User: The target is the BRCT domain of human microcephalin: MAAPILKDVVAYVEVWSSNGTENYSKTFTTQLVDMGAKVSKTFNKQVTHVIFKDGYQSTWDKAQKRGVKLVSVLWVEKCRTAGAHIDESLFPA
The starting antibody Fv is: VH: EVQLVQSGAEVKKPGESLKISCKGSGYNFAKNYIGWVRQMPGKGLEWMGIIDPHESDTRYSPSFQGQVTISADKSITTAYLQWSSLKASDTAMYYCARTNPSYGQNVFDLWGQGTLVTVSS VL: DIVMTQTPLSSPVTLGQPASISCRSSQSLLRQYGKNALSWLQQRPGQPPRLLIYEASNRFSGVPDRFSGSGAGTDFTLKISRVEAEDVGVYYCMQSRQEPLTFGGGTKVEIK

Here is the predicted structure of the unmutated complex.
């Protein structure tokens, strides 16, 4: 069992292929949960992090307006490989 | 191929209505905003407004509020710009362009070929 | 509204020589994470605009490395290290920090 390095994270995941046809959000959801994060199905008030790649423009705008951590998929990978909660500012979406 | 294709050039008289189109293809149209940009003959670029096809949310530059209508039909991946009563001063090239959040806040990464609108008496 | 002031209005350049275009905003374009909401566009004669630079300094896909953007806050520069014939056109800066989105007045680059 991986250490709960993301135990205070409530993530909303919107990760798509570049052409918009494939939804990869499930893969990143599994990785986040394995690191102790909660993953929300909706972009509600409890969300602390948005994992974003080629998602909806409105999601991006709402995350910016709320000041929620808006991060790339690389943030998830770097947290996993380092076994640590990586500074979000290093991997903005 | 990812592209925005606009409707053809228009020659109109003052007082006539007009609706021009911008069809997106090769990407998920509803994910991105569509903006409209005017370029008067020999002049620079002016942002007219933007639409979110997913939520049908439309915002206008104050200079164009009440002067034009921006709309979209995501079922046919098309955005529209329309006038109820054209003026000679509406003579310009009109571009549609797509935002892409991968490149930051309201960055237009894809542009249509333009629609020339000529309004003369 | 954020006013974008672009200089020079015209930049005639000898082939192979550098060109430098300045863009100044009336308000800071700085956003979260040190990003600046500033794009550079190229409009070749008879063509639509195309994206060259996003977030002040990042080259868009397919843009040659002779194009570079720099600056922060209110002062931004686009440089072409070696002007080629295909670089003729009008260059615009655009701010997207806030609505209404606004453009600089344009800089015409031409071969002298």
């Amino acid at each position: 069992m991986a250490a709960p390095i993301l135990k205070d994270v409530v993530a909303y995941v919107e990760v798509w292929s570049s052409n918009g046809t494939e939804n990869y959000s499930k893969t990143f959801t599994t990785q986040l949960v394995d690191m102790g994060a909660k993953v929300s199905k909706t972009f509600n008030k409890q969300v602390t992090h948005v994992i974003f790649k080629d998602g909806y423009q409105s999601t991006w705008d709402k995350a910016q307006k709320r000041g929620v951590k808006l991060v790339s998929v690389l943030w998830v990978e770097k947290c996993r490989t380092a076994g640590a909660h990586i500074d979000e500012s290093l991997f903005p979406a | 191929e990812v592209q925005l294709v606009q409707s053809g050039a228009e020659v109109k008289k003052p007082g006539e209505s007009l609706k021009i189109s911008c069809k997106g293809s090769g990407y998920n149209f509803a994910k991105n905003y569509i903006g409209w940009v005017r370029q008067m003959p020999g002049k620079g670029l002016e942002w007219m407004g933007i639409i979110d096809p997913h939520e049908s949310d439309t915002r206008y530059s104050p200079s164009f509020q009440g002067q034009v209508t921006i709309s979209a039909d995501k079922s046919i991946t098309t955005a529209y710009l329309q006038w109820s009563s054209l003026k000679a001063s509406d003579t310009a090239m009109y571009y549609c362009a797509r935002t892409n959040p991968s490149y930051g806040q309201n960055v237009f990464d894809l542009w249509g070929q333009g629609t020339l609108v000529t309004v003369s008496s | 509204d954020i006013v974008m002031t672009q200089t020079p209005l015209s930049s005639p350049v000898t082939l192979g020589q550098p060109a430098s275009i300045s863009c100044r905003s009336s308000q800071s374009l700085l956003r979260q994470y040190g990003k600046n909401a500033l794009s550079w566009l190229q409009q070749r004669p008879g063509q639509p605009p195309r994206l060259l630079i996003y977030e002040a300094s990042n080259r868009f896909s397919g843009v040659p490395d002779r194009f570079s953007g720099s600056g922060a806050g209110t002062d931004f520069t686009l440089k072409i290290s070696r002007v080629e014939a295909e670089d003729v056109g009008v260059y615009y800066c655009m701010q997207s920090r806030q609505e209404p989105l606004t453009f600089g007045g344009g800089t015409k680059v031409e071969i002298k």

Model: All structures and binding changes here are computed predictions, not measurements.

User: With each chain numbered sequentially, the first trial makes heavy N to K at position 100, heavy Y to W at position 103 and light R to H at position 31. What happens?

Model: The model finds it more likely to bind, and it becomes the working design. Heavy Y103 has no stable contact, whereas W103 rests against target W60, Q64, L70 and P92 and hydrogen bonds to the target A93 backbone. The larger ring probably suits this mostly nonpolar patch, though its effect is not isolated. Heavy position 100 only grazes target Q57 either way, and light H31 loses the arginine's packing against target W60.

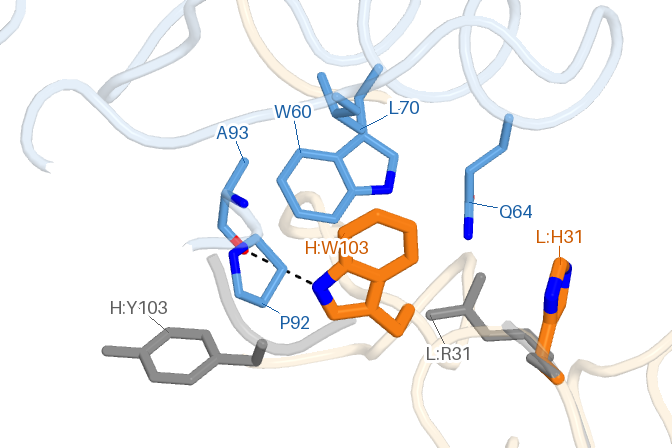
Heavy Y to W at position 103 and light R to H at position 31, old side chains gray and new orange, with target W60, Q64, L70, P92 and A93 in blue. In every panel, a dashed line is a polar contact in that particular model; the discussion ignores those that don't recur across predictions.

User: What about heavy S to T at position 102, heavy V to L at position 107 and light F to A at position 60?

Model: Predicted binding is about as likely as before, so the working design stays. Heavy T102 loses a backbone hydrogen bond to target W60, while heavy Y33 gains one to target Q57, perhaps compensating. The other substituted positions make no lasting contact.

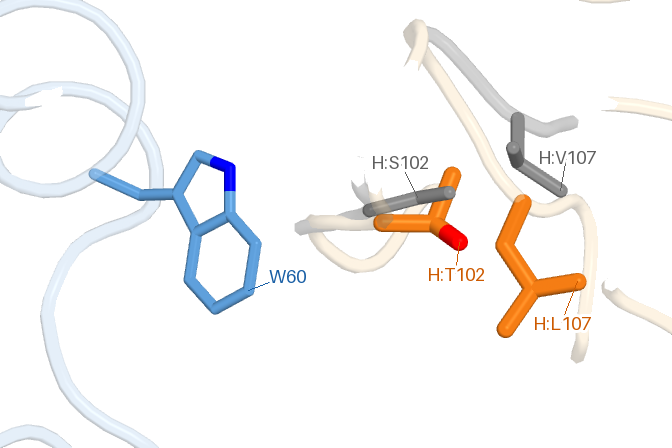
Heavy S to T at position 102 and V to L at position 107, with target W60.

User: And heavy Y to H at position 33 with heavy H to W at position 54?

Model: This is far less likely to bind, by the model. Heavy Y33 normally lies against target Q57 and hydrogen bonds to target D61, while heavy H54 meets target Y56. The variant cannot be placed reliably, so its contacts are unknown.

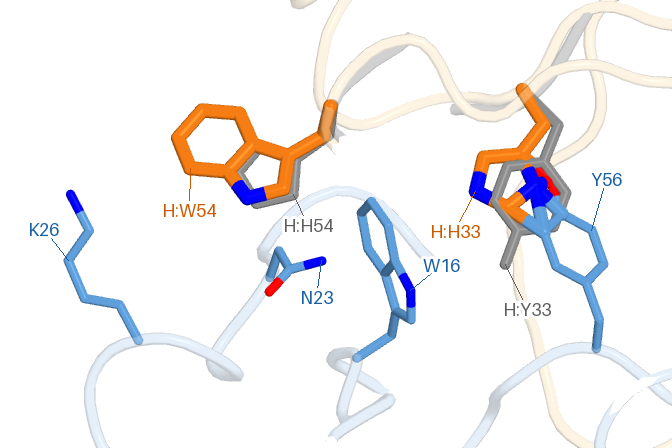
Heavy Y to H at position 33 and H to W at position 54, with target W16, N23, K26 and Y56.

User: How about heavy S to T at position 102, heavy Q to G at position 105 and light Q to I at position 32?

Model: Binding becomes more likely in the model, and all three join the working design. Heavy T102 only brushes target W60, and the other two make no stable contact. Elsewhere, heavy Y33 gains a backbone hydrogen bond to target Q57, and heavy W103 packs against target A93. Glycine's flexibility may help the loop settle, but that is an inference.

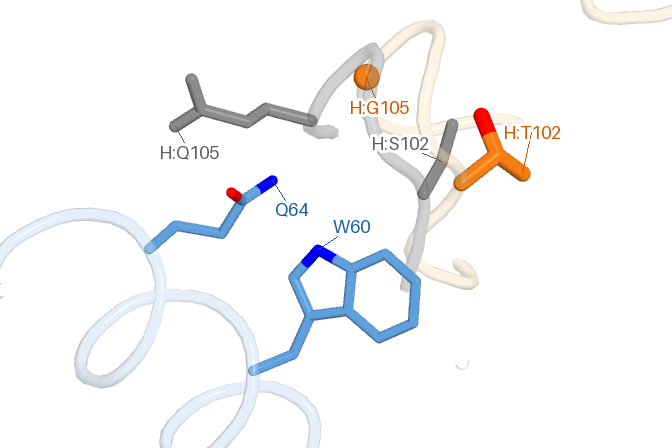
Heavy S to T at position 102 and Q to G at position 105, with target W60 and Q64.

User: What follows from heavy G to S at position 104 and light F to A at position 60?

Model: The predicted likelihood of binding hardly moves, and neither is kept. These positions do not engage the target before or after.

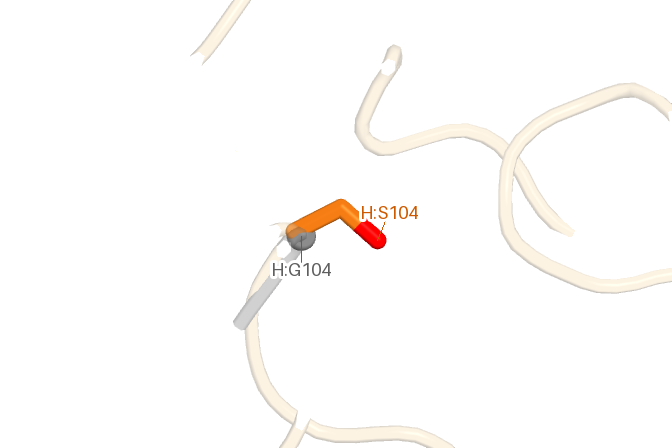
Heavy G to S at position 104, with no target residue close enough to draw.

User: Next is heavy G to Y at position 26, Y to Q at position 33 and H to E at position 54.

Model: The model makes this far less likely to bind. Heavy Q33 still bonds to target D61 but no longer covers target S58, and heavy T99 loses its hydrogen bond to target Q57. Heavy D52 also ends up near target D61, where like charges may repel. The other substituted positions keep their contacts.

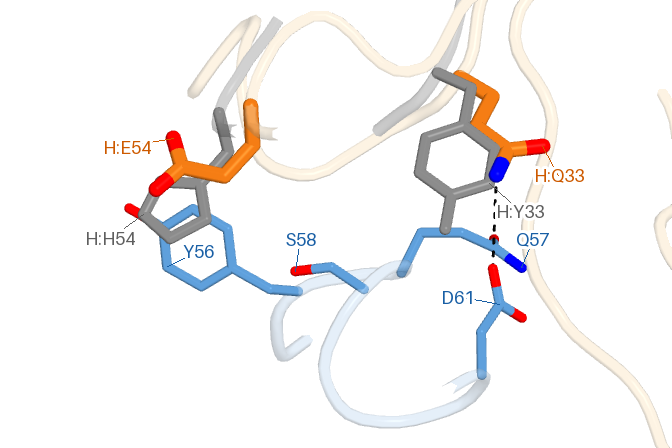
Heavy Y to Q at position 33 and H to E at position 54, with target Y56, Q57, S58 and D61.

User: What of heavy K to N at position 100, T to S at position 102 and G to Q at position 105?

Model: Binding is predicted to be far less likely. In the current working design, heavy K100 forms a salt bridge with target D54, which neutral asparagine cannot. Heavy W103 also loses its packing against target W60 and Q64, suggesting that the surrounding loop positions the tryptophan.

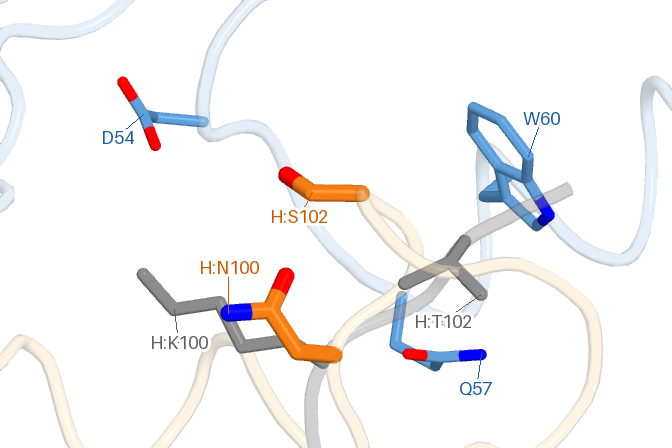
Heavy K to N at position 100 and T to S at position 102, with target D54, Q57 and W60.

User: And heavy K to N at position 100 with heavy W to Y at position 103?

Model: That pair is far less likely to bind, by the model. The salt bridge to target D54 disappears, and heavy Y103 holds none of the patch that tryptophan covers. A new salt bridge from heavy R59 to target D61 apparently cannot compensate.

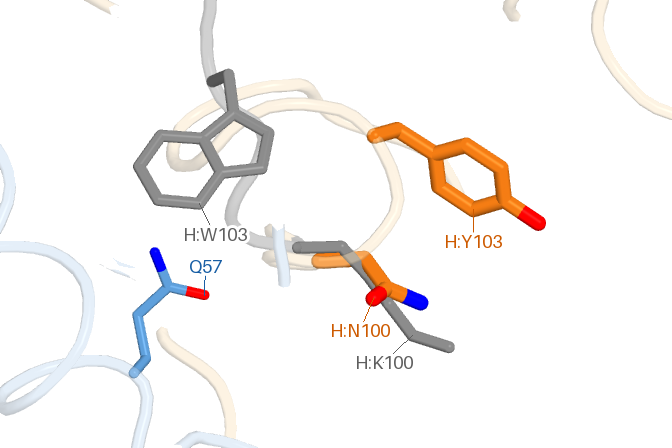
Heavy W to Y at position 103 and K to N at position 100, with target Q57.

User: How do heavy E to T at position 55 and T to Y at position 102 fare?

Model: The model sees about the same chance of binding, so the working design stands. Heavy T55 gives up the salt bridge to target K62, which suggests that pairing is dispensable. Heavy Y102, despite its size, only skims target W60, as threonine does.

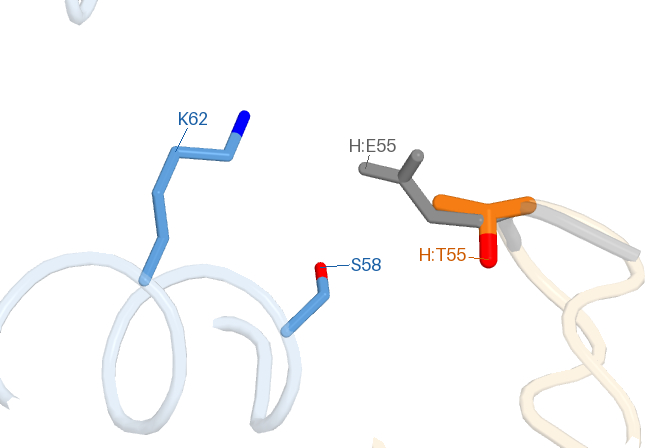
Heavy E to T at position 55, with target S58 and K62.

User: What about heavy Y to T at position 33, D to N at position 52 and H to F at position 54?

Model: It is less likely to bind, by the model. Heavy T33 keeps target Q57 but loses target S58 and D61, plausibly because it is too short. Heavy F54 meets target Y56 as histidine does, and heavy position 52 stays marginal.

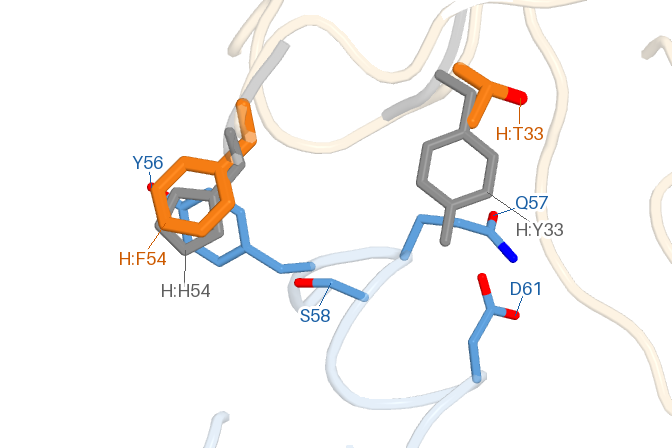
Heavy Y to T at position 33 and H to F at position 54, with target Y56, Q57, S58 and D61.

User: And heavy A to I at position 30, Y to Q at position 33 and N to T at position 106?

Model: The modelled chance of binding falls sharply. Heavy I30 gains packing against target Y56, but heavy Q33 loses target S58 and D61, and heavy T106 lacks asparagine's hydrogen bond to target Q57. Those losses seem to outweigh the added nonpolar contact.

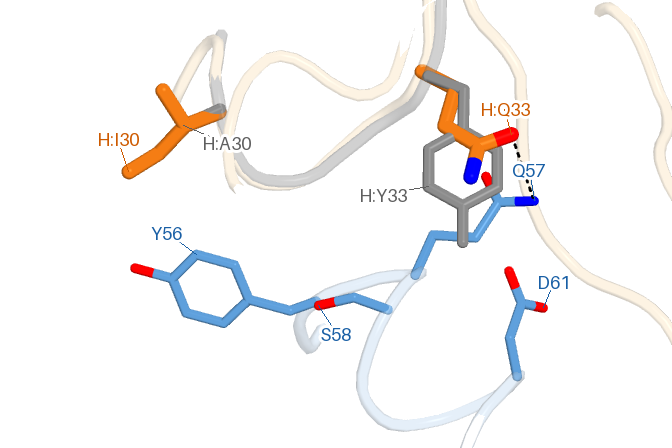
Heavy Y to Q at position 33 and A to I at position 30, with target Y56, Q57, S58 and D61.

User: Next is heavy K to N at position 100, T to S at position 102 and W to Y at position 103.

Model: By the model, it is far less likely to bind. Heavy S102 hydrogen bonds to target D54, but the lysine's salt bridge to that residue is gone, and heavy Y103 leaves the tryptophan's patch uncovered.

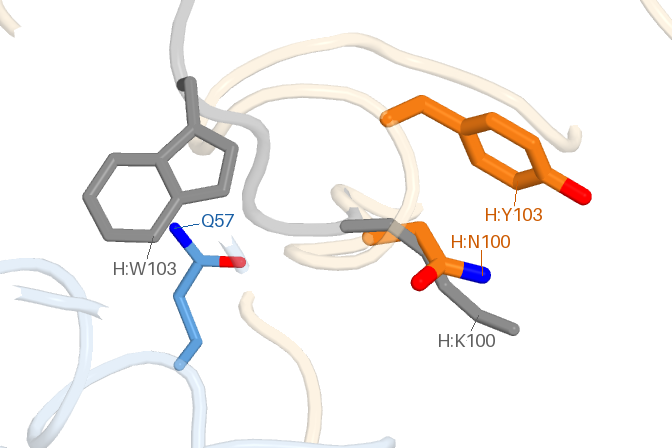
Heavy W to Y at position 103 and K to N at position 100, with target Q57.

User: What happens with heavy N to Y at position 32 and W to Y at position 103?

Model: Predicted binding is far less likely, even with heavy K100 retained. Heavy Y32 gains a hydrogen bond to target D54, but heavy Y103 keeps only target W60 among the tryptophan's partners. Heavy Y33 also loses packing against target S58 and D61.

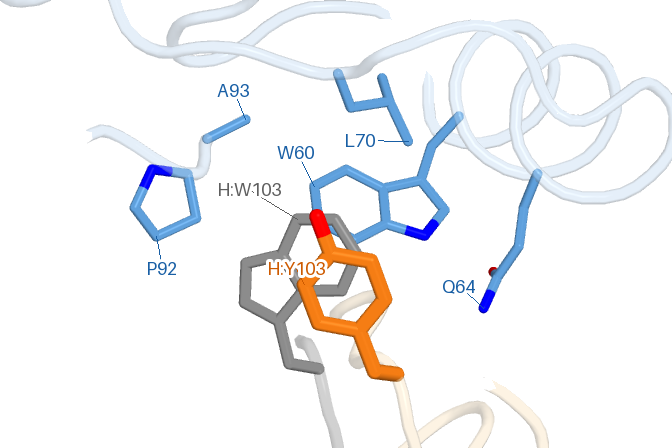
Heavy W to Y at position 103, with target W60, Q64, L70, P92 and A93.

User: And heavy K to N at position 100, heavy W to Y at position 103 and light I to Q at position 32?

Model: The model rates this far less likely to bind. Light Q32 newly reaches target Q64 and hydrogen bonds to the target V68 backbone. That apparently cannot replace the heavy chain's lost salt bridge and tryptophan contacts.

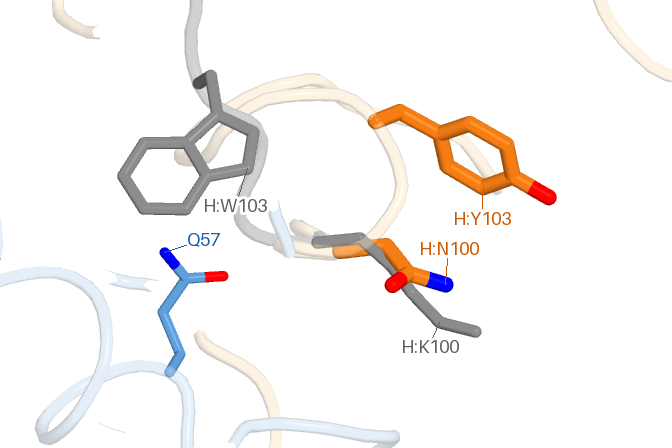
Heavy W to Y at position 103 and K to N at position 100, with target Q57.

User: How about heavy A to P at position 30, K to G at position 100 and W to Y at position 103?

Model: Binding is less likely in the model. The binder shifts, and heavy Y103 settles against target F52, D54, G55, Q57 and W60, hydrogen bonding to the G55 backbone. Heavy G100 loses the salt bridge but may make room for this arrangement, softening the loss. Heavy position 30 still just grazes target Y56.

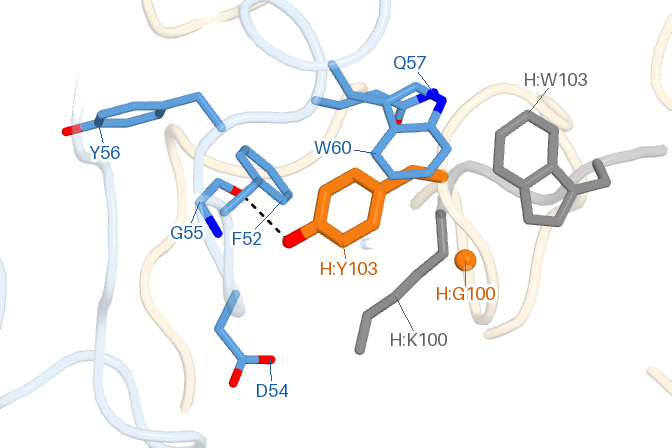
Heavy W to Y at position 103 and K to G at position 100, with target F52, D54, G55, Q57 and W60.

User: What of heavy Y to S at position 27, heavy Y to H at position 33 and light Y to T at position 33?

Model: It is far less likely to bind, by the model, and has no trustworthy placement. In the working design, heavy Y27 brushes target N19, heavy Y33 covers target Q57, S58 and D61, and light Y33 lies against target S89 and P92. The effects of removing these rings cannot be separated.

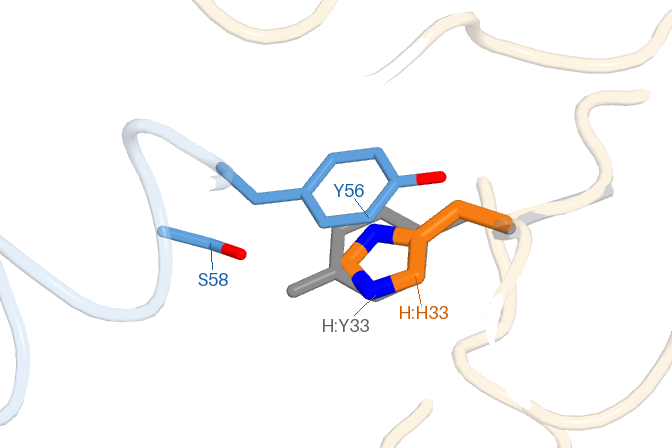
Heavy Y to H at position 33, with target Y56 and S58.

User: And heavy V to L at position 107 with light L to P at position 101?

Model: The model finds this more likely to bind, and it becomes the working design. Neither position holds the target before or after, and heavy W103 even loses its packing against target A93, so the contacts do not explain the gain.

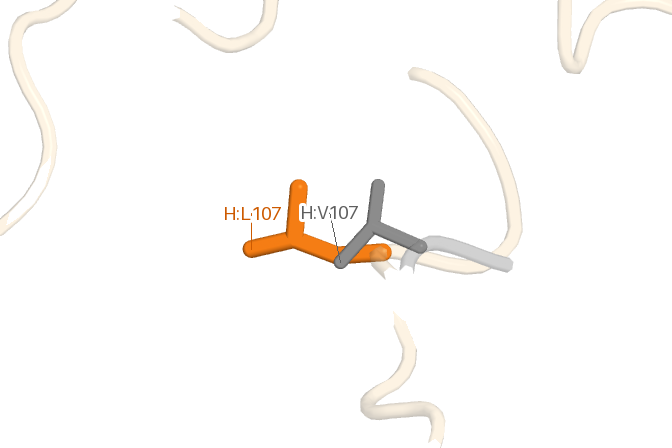
Heavy V to L at position 107, with no target residue close enough to draw.

User: What about heavy Y to H at position 33, D to L at position 52 and W to F at position 103?

Model: The predicted likelihood of binding drops steeply. Heavy F103 keeps target W60, L70 and P92 but loses Q64 and, lacking a ring NH, the hydrogen bond to target A93. Heavy H33 keeps its hydrogen bonds but loses packing against target S58 and D61. Heavy L52 makes no stable contact.

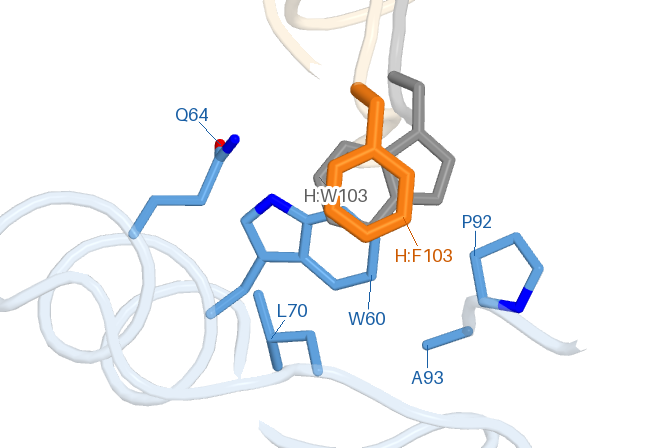
Heavy W to F at position 103, with target W60, Q64, L70, P92 and A93.

User: And heavy N to K at position 32, P to L at position 101 and W to Y at position 103?

Model: This is far less likely to bind in the model. Heavy Y103 retains the hydrogen bond to target A93 but misses target Q64 and L70. Heavy K32 and L101 keep their predecessors' contacts, though losing proline may loosen the loop.

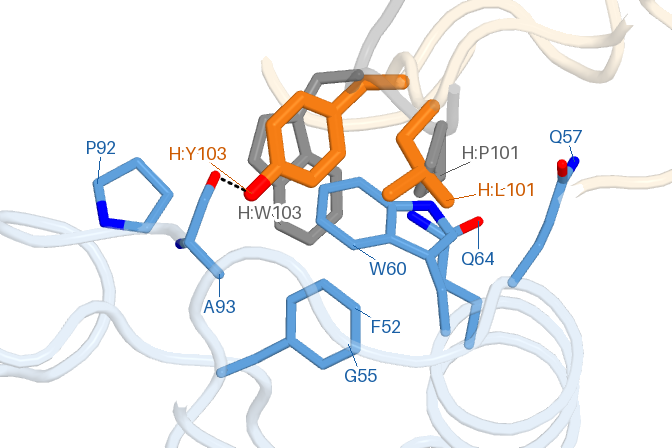
Heavy W to Y at position 103 and P to L at position 101, with target F52, Q57, W60, P92 and A93.

User: Which design is best overall?

Model: The last working design, which the model finds far more likely to bind than the start. It carries heavy K100, T102, W103, G105 and L107, and light H31, I32 and P101: VH: EVQLVQSGAEVKKPGESLKISCKGSGYNFAKNYIGWVRQMPGKGLEWMGIIDPHESDTRYSPSFQGQVTISADKSITTAYLQWSSLKASDTAMYYCARTKPTWGGNLFDLWGQGTLVTVSS VL: DIVMTQTPLSSPVTLGQPASISCRSSQSLLHIYGKNALSWLQQRPGQPPRLLIYEASNRFSGVPDRFSGSGAGTDFTLKISRVEAEDVGVYYCMQSRQEPPTFGGGTKVEIK

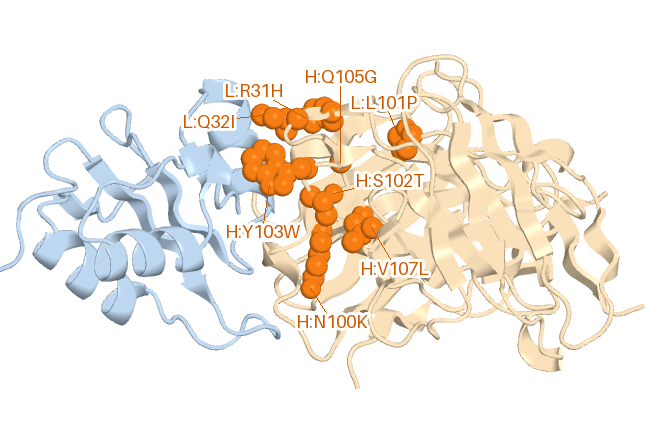
The final complex, with the target pale blue, the binder pale orange and side chains that differ from the start as orange spheres.

User: What does this target want from a binder?

Model: The predictions favor two aromatic anchors. Tryptophan at heavy position 103 spans target W60, Q64, L70 and P92 and hydrogen bonds to the A93 backbone. Tyrosine at heavy position 33 covers target Q57 and S58 and hydrogen bonds to D61.

Around them, heavy K31, T99 and N106 offer hydrogen bonds to target Q57. Ring side chains add packing: heavy P101 against target F52 and W60, heavy H54 against target Y56, and light Y33 against target S89 and P92. Lysine at heavy position 100 and glycine at 105 appear worth keeping, although the lysine's salt bridge is not among the final design's main contacts. Heavy positions 55, 102 and 104 seem tolerant.

The predictions argue against shrinking either anchor. Every trial that does so is less likely to bind by the model, always with other substitutions alongside, and new contacts elsewhere never make up the difference.